# Reading a minibinder's interface with a phosphoesterase

The binder covers a patch of strands and neighbouring loops, rich in aromatic and other nonpolar side chains, on a phosphoesterase from a Synergistaceae bacterium. Every structure here is computed, and each effect on binding reflects a prediction model's judgment of the interface, with nothing measured.

Target: MTGRLGIIADTHGDLAGWESATRVWGPIDLVVHAGDVLKPWRSRPLRQVGGKKALAEAMNASRVPVLIARGNCDGEDDEELLKWPMAEPFFYLWWERRLLLVGHGTDFSEIRSKGLAYGADVVITGHTHVASLIREGKTLFLNPGSASLPMGRDPASAAVLDEDGIRILTLGNVLLHFEPW

Starting minibinder, 67 residues: MILVIMKAKDYIYIFVRDATEEALKRIEKLAKEYLEEEEEEKVYEILRENAEAIKDGGENYARKRIR

Co-folded model of the target and the binder:
Amino acid sequence: MTGRLGIIADTHGDLAGWESATRVWGPIDLVVHAGDVLKPWRSRPLRQVGGKKALAEAMNASRVPVLIARGNCDGEDDEELLKWPMAEPFFYLWWERRLLLVGHGTDFSEIRSKGLAYGADVVITGHTHVASLIREGKTLFLNPGSASLPMGRDPASAAVLDEDGIRILTLGNVLLHFEPW
Amino acid sequence: MILVIMKAKDYIYIFVRDATEEALKRIEKLAKEYLEEEEEEKVYEILRENAEAIKDGGENYARKRIR
Repeated sequence: MTGRLGIIADTHGDLAGWESATRVWGPIDLVVHAGDVLKPWRSRPLRQVGGKKALAEAMNASRVPVLIARGNCDGEDDEELLKWPMAEPFFYLWWERRLLLVGHGTDFSEIRSKGLAYGADVVITGHTHVASLIREGKTLFLNPGSASLPMGRDPASAAVLDEDGIRILTLGNVLLHFEPW
Repeated sequence: MILVIMKAKDYIYIFVRDATEEALKRIEKLAKEYLEEEEEEKVYEILRENAEAIKDGGENYARKRIR
């Protein structure tokens, strides 16, 4: 084990975003994808090459497990392209001695409430396309941002979790946020 | 140790890496908190059917149909 988790969300069929995230993560034990995986955004420029099938093929070729929480844009046809299942409405991940709750966060107040009630160390969501890392009590609320279509002032991003804490990094490998354990 | 419990469509999935006897107890507790009673029983079936492989360590991936 490398002791590192790669965290990504809202890829929306963008192979280049996925490939950049894998380079930024370096060696990792598994990927957590917080949903909205393959379906392209309608306003997205057509310059993206390969379409959703190319991203699906890259994810299926992953040498580590890819754990996916189903997003609001993820349809049955998208699931058929991926060898990795899409959990709904969320899933639990125990990593070392830490409990992670992962869901897309379409209803953020719902997953926030479950994370606090379950005593999660980290709640991971996507959906907003806005990178965020906020501590509330013992729980860290992480949105890695969108690897494809960022909606806030930050560029496209992903996150890595390791023994030191959680980092949100741009796909150009610039640190946006760090929270220690 | 990595332990994942996820519900996807008609299946319960468990992924475990480098599990221990303590990991099995955590799986039981998590299943009670996360799953309905019928779904929880599928977790127990997976653990019983894969007990030796899980105790040998490494990477274990299993699923059971809920319906």

In the starting design, the binder's first strand pairs with target Y92 and W94 through backbone hydrogen bonds, flanked by its second strand and first helix. This design is our first running best. All edits are to the binder.

## 1. Position 19

Problem: Would A19G be considered an affinity-maturing change?

Solution: Yes, it is predicted to mature affinity. This loop position makes no steady target contact with either residue, so contacts do not explain the gain. Glycine may let the loop turn more comfortably. A19G joins the running best.

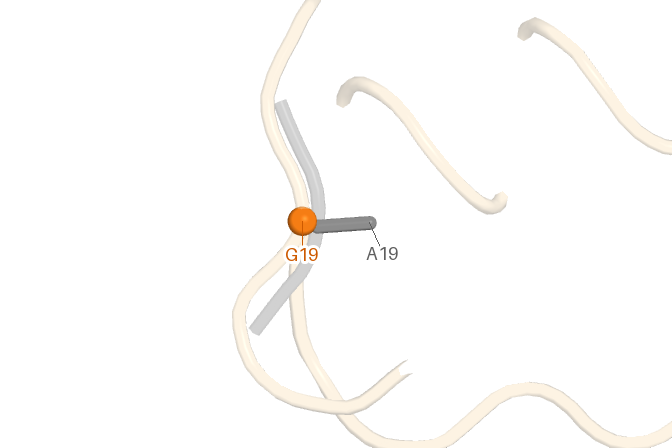
A19G is shown with the old side chain gray and the new one orange; target residues, blue in these close-ups, are too distant to appear. Only one of the repeated predictions is pictured each time, with dashes for its possible hydrogen bonds; the text goes by what most predictions agree on, which may be fewer bonds.

## 2. Position 13

Problem: If the running best acquires Y13D, which direction would binding move?

Solution: Sharply downward, the prediction says. Y13, on the second strand, rests against target P85, and with aspartate the model cannot place the binder reliably. Aromatic rings stack well on proline, and a small charged group is probably a poor substitute. Y13 stays.

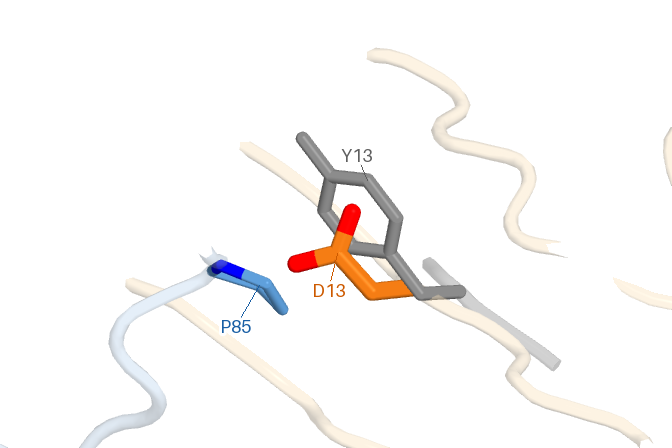
Y13D is shown with target P85.

## 3. Position 56

Problem: What does D56N do to the interaction with the target?

Solution: Nothing notable; the modelled interaction holds. Neither residue at this second-helix position steadily touches the target, so removing the charge plausibly matters little. The running best is unchanged.

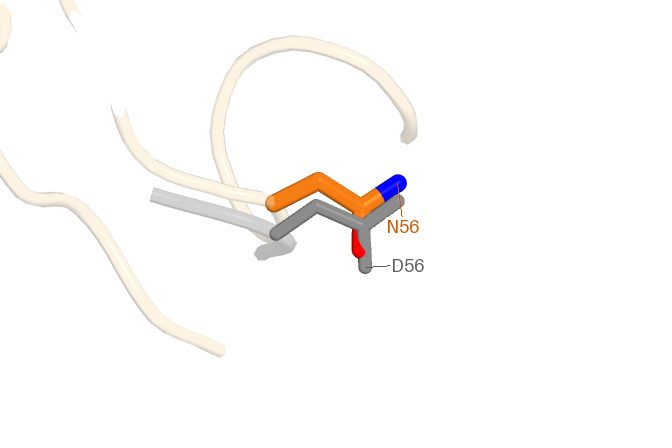
D56N is shown, with no target residue near enough to draw.

## 4. Position 26

Problem: Would R26M count as affinity-maturing?

Solution: No, predicted affinity stays about flat. Arginine and methionine both reach from the first helix to lie against target W94. This suggests that the contact relies on the side chain's nonpolar stretch and can do without the charge. R26M is not kept.

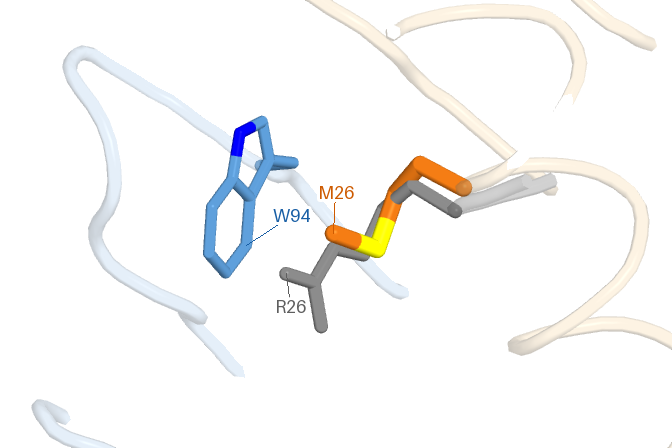
R26M is shown with target W94.

## 5. Position 15

Problem: Suppose the running best acquires F15L. Which way would binding move?

Solution: Downward, by the model's estimate. Both residues touch target P65 from the second strand, so the contact survives. A flat ring may simply cover proline better than branched leucine does. F15L is dropped.

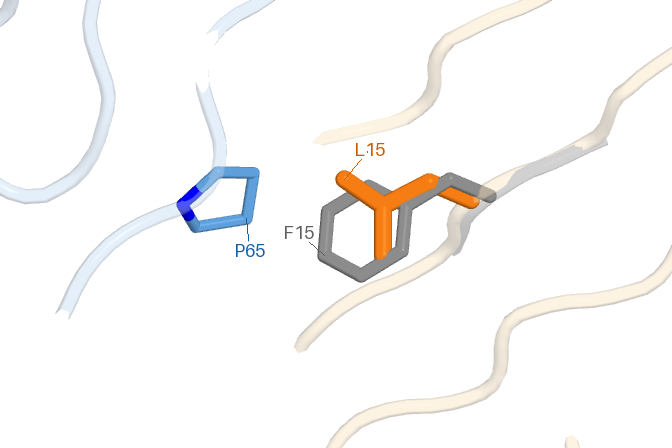
F15L is shown with target P65.

## 6. Positions 3, 7, 33 and 34

Problem: What do L3G, K7R, E33K and Y34M together do to the interaction?

Solution: They greatly loosen the predicted interaction, leaving no trustworthy docked structure. On the first strand, L3 had packed against target W94 and paired with its backbone, while K7 paired with target E88. On the first helix, E33 had contacted target Y118, and Y34 target F90 and Y92.

Glycine removes a side chain and tends to destabilize strands, making L3G a suspect, but any of the four could contribute. None is kept.

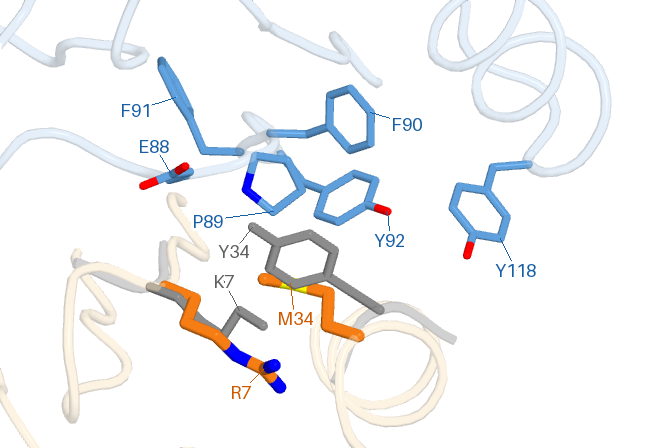
Y34M and K7R are shown with target E88, F90, Y92 and Y118.

## 7. Positions 7 and 17

Problem: Would K7A with R17K be an affinity-maturing pair?

Solution: No, computed affinity erodes severely. On the second strand, K17 retains arginine's salt bridge to target D29. But position 7 loses its backbone hydrogen bond to target E88 and only grazes target F90 and F91. Binder M1 and I2 also lose contacts with target E96 and L30, respectively.

Alanine can make the same backbone bonds as lysine, so the strand has probably shifted, despite some new packing elsewhere. Both edits are discarded.

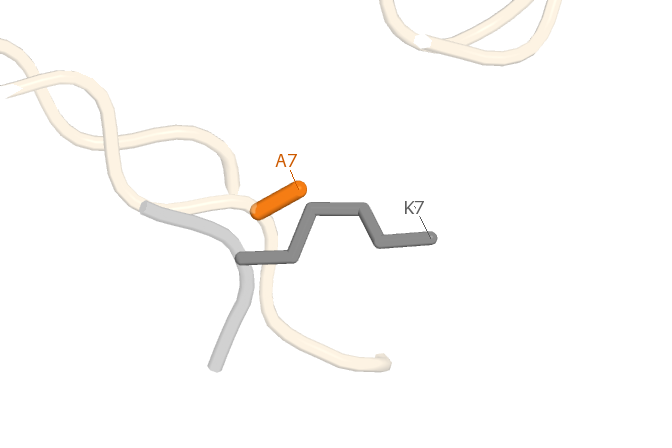
K7A is shown with the old binder laid onto the new pose, and no target residue close enough to draw.

## 8. Positions 15 and 34

Problem: If the running best takes on F15Y and Y34F, where would binding go?

Solution: Upward, according to the prediction. Y15 keeps an aromatic ring on target P65. Position 34 gives up its hydrogen bond to the target F90 backbone and its packing there. F34 still touches target Y92, now with a backbone hydrogen bond too, and reaches target L99 and Y118.

Binder R17 gains contact with target M1, while binder M1 loses its bonds to target E96. Shedding the hydroxyl may let ring 34 settle among nonpolar neighbours, though either edit could drive the gain. Both are carried forward.

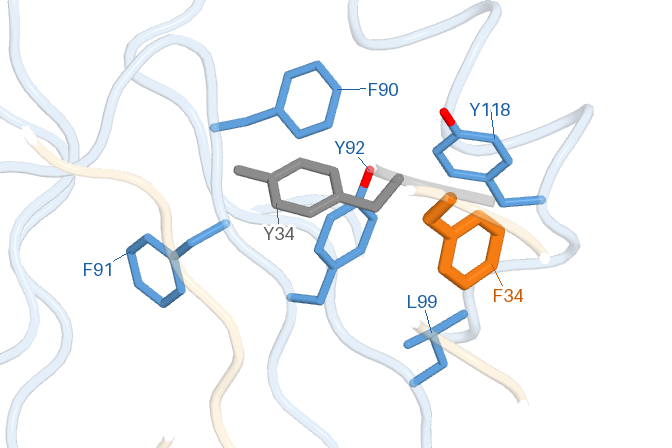
Y34F is shown with target F90, Y92, L99 and Y118.

## 9. Positions 2, 9, 17 and 26

Problem: How do I2V, K9N, R17S and R26K affect the interaction?

Solution: They loosen it greatly in the model. On the first strand, I2 had touched target M1, L30 and W95; the shorter valine reaches only W95. Serine loses R17's packing on target M1 and its hydrogen bond to the target D29 backbone.

Loop position 9 still just brushes target E79, and K26 stays on target W94. Lost reach at positions 2 and 17 is therefore the likeliest explanation. The running best stands.

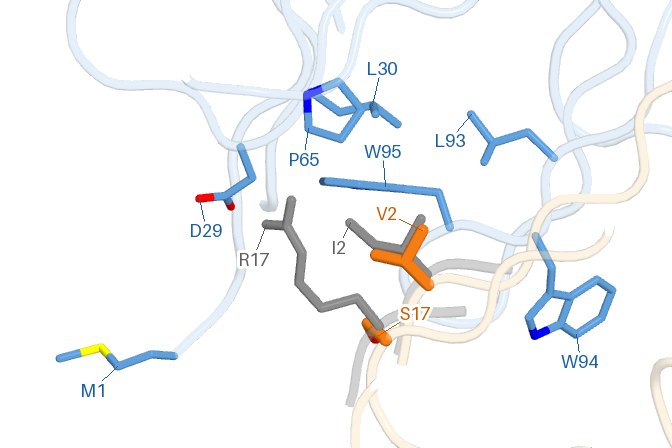
I2V and R17S are shown with target M1, D29, L30 and W95.

## 10. Positions 26, 30, 55 and 61

Problem: Would R26I, L30F, K55L and Y61W together mature affinity?

Solution: Yes, the computed affinity improves. I26 keeps the contact with target W94. Further along that helix, binder L30 had only grazed target L99, whereas F30 sits against target Y92 and W94. On the third strand, W61 trades tyrosine's faint touch on target P85 for packing on target L67. Position 55 remains without steady contact.

Binder I5 also gains target W94, while F34 loses its packing on target Y92 and L99. Fuller coverage of nonpolar surface is a plausible cause, though no edit is isolated. All four enter the running best.

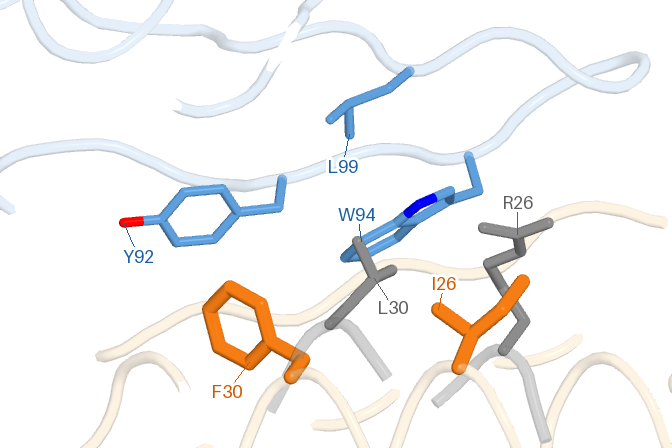
L30F and R26I are shown with target Y92, W94 and L99.

## 11. Positions 2 and 15

Problem: Imagine the running best with I2D and Y15L. Which direction would binding move?

Solution: Steeply downward, as modelled. D2 keeps target W95 but loses target M1 and L30, and brings a negative charge near target E96, where repulsion is likely. L15 no longer holds steadily against target P65, echoing the earlier leucine mutant's poor showing. Both edits may hurt, and neither is kept.

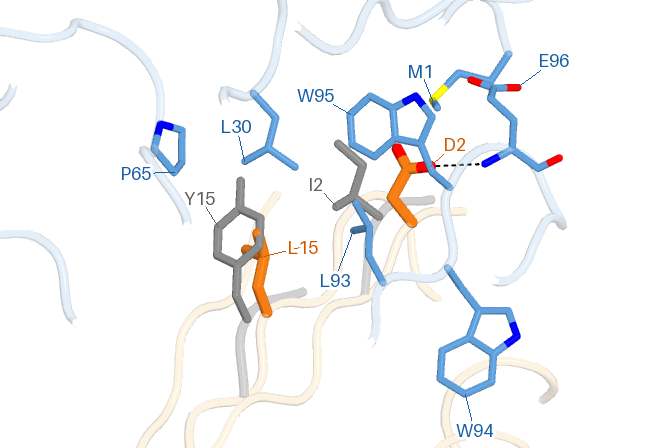
I2D and Y15L are shown with target M1, L30, P65, W95 and E96.

## 12. Positions 24 and 27

Problem: What do L24I and I27L do to the interaction?

Solution: Little; the predicted interaction holds. These first-helix positions make no steady target contact before or after the exchange of isomers. Elsewhere, gains and losses appear to balance: binder F34, for example, picks up target Y92 as F30 releases it. The running best stays.

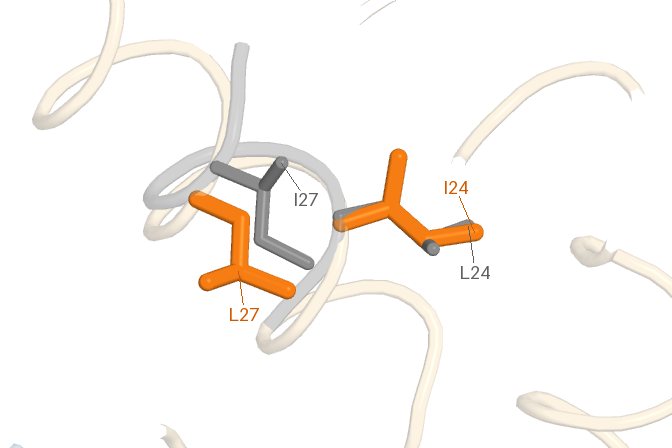
L24I and I27L are shown, with no target residue within drawing range.

## 13. Positions 8 and 30

Problem: Would A8W with F30W be considered affinity-maturing?

Solution: No, it erodes predicted affinity. On the first strand, W8 turns alanine's light touch into packing on target P85 and M86, and W30 keeps target Y92 and W94. Binder W61 gains target P85, but K9 loses target E79.

The contacts do not clearly account for the decline, though two bulky rings may crowd the fit. The mutant is set aside.

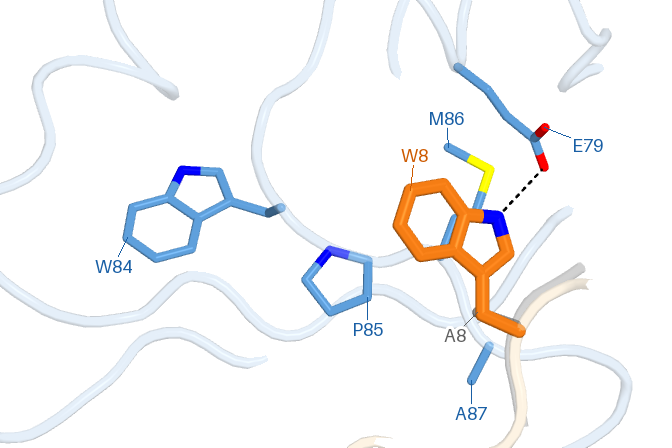
A8W is shown with target E79, P85, M86 and A87.

## 14. Positions 9 and 30

Problem: Were the running best to acquire K9I and F30Y, which way would binding move?

Solution: Far downward, in the prediction. I9 leaves target E79 for target E88, replacing a positive side chain with a greasy one beside acidic residues. Y30 keeps target Y92 but loses W94, perhaps because its hydroxyl repositions the ring. Binder R17 gains packing on target D29. Either edit could be responsible for the drop, and neither goes forward.

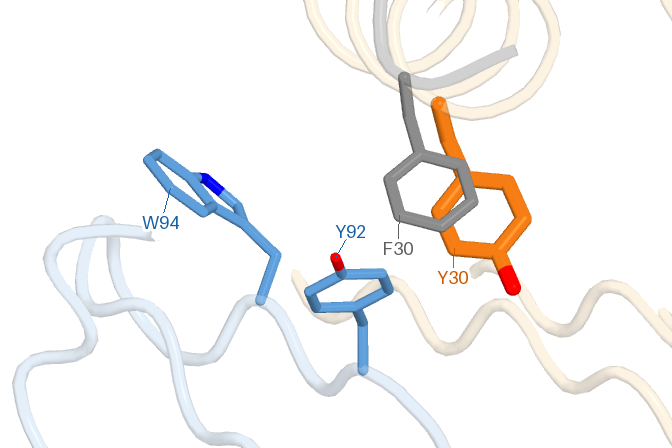
F30Y is shown with target Y92 and W94.

## 15. Positions 7, 8, 9 and 30

Problem: What happens to the interaction with K7L, A8G, K9R and F30V?

Solution: The modelled interaction loosens. L7 preserves the backbone bond to target E88, G8 loses a faint touch on target P85, and V30 still meets target Y92 and W94. R9 forms salt bridges with target E76 and E79, but also approaches the positive target R70.

That repulsion, a more flexible strand or the smaller residue at position 30 might outweigh the salt bridges and extra packing elsewhere. The running best is retained.

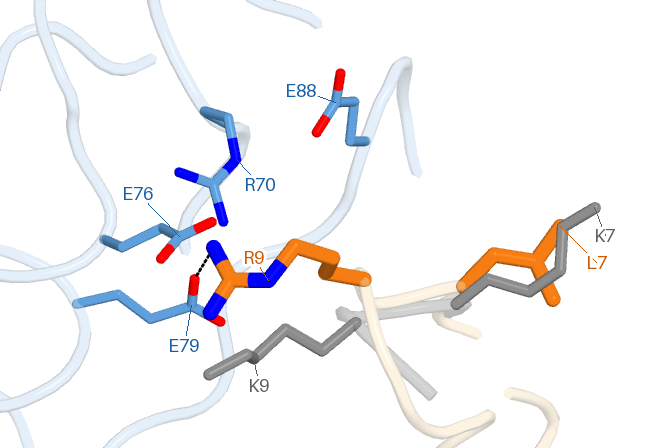
K9R and K7L are shown with target R70, E76, E79 and E88.

## What this target wants

The overall best is mutant 10, carrying F15Y, A19G, R26I, L30F, Y34F, K55L and Y61W. It is predicted to bind far better than the start, with a confidently modelled interface.

Final design: MILVIMKAKDYIYIYVRDGTEEALKIIEKFAKEFLEEEEEEKVYEILRENAEAILDGGENWARKRIR

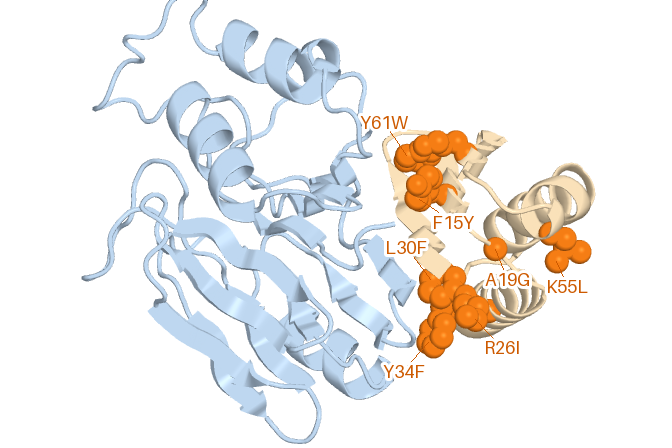
The final complex shows the target in pale blue, the binder in pale orange and side chains that differ from the start as orange spheres.

The predictions favor a first strand whose L3, I5 and K7 pair with the backbones of target W94, Y92 and E88, with nonpolar I2, V4 and M6 packing alongside. They favor aromatic rings at binder positions 13 and 15, over target P85 and P65, and a long R17 reaching target M1.

On the first helix, they favor a side chain with nonpolar surface at position 26 against target W94, F30 across target Y92 and W94, and F34 by target Y118. Binder W61 covers target L67, K9 lies by target E79, and glycine suits loop position 19.

They disfavor aspartate at position 13 and leucine at 15. With less certainty, since these edits come in groups, they also disfavor a shorter or acidic residue at 2, glycine in the first strand, serine at 17, and replacing K9 or F30.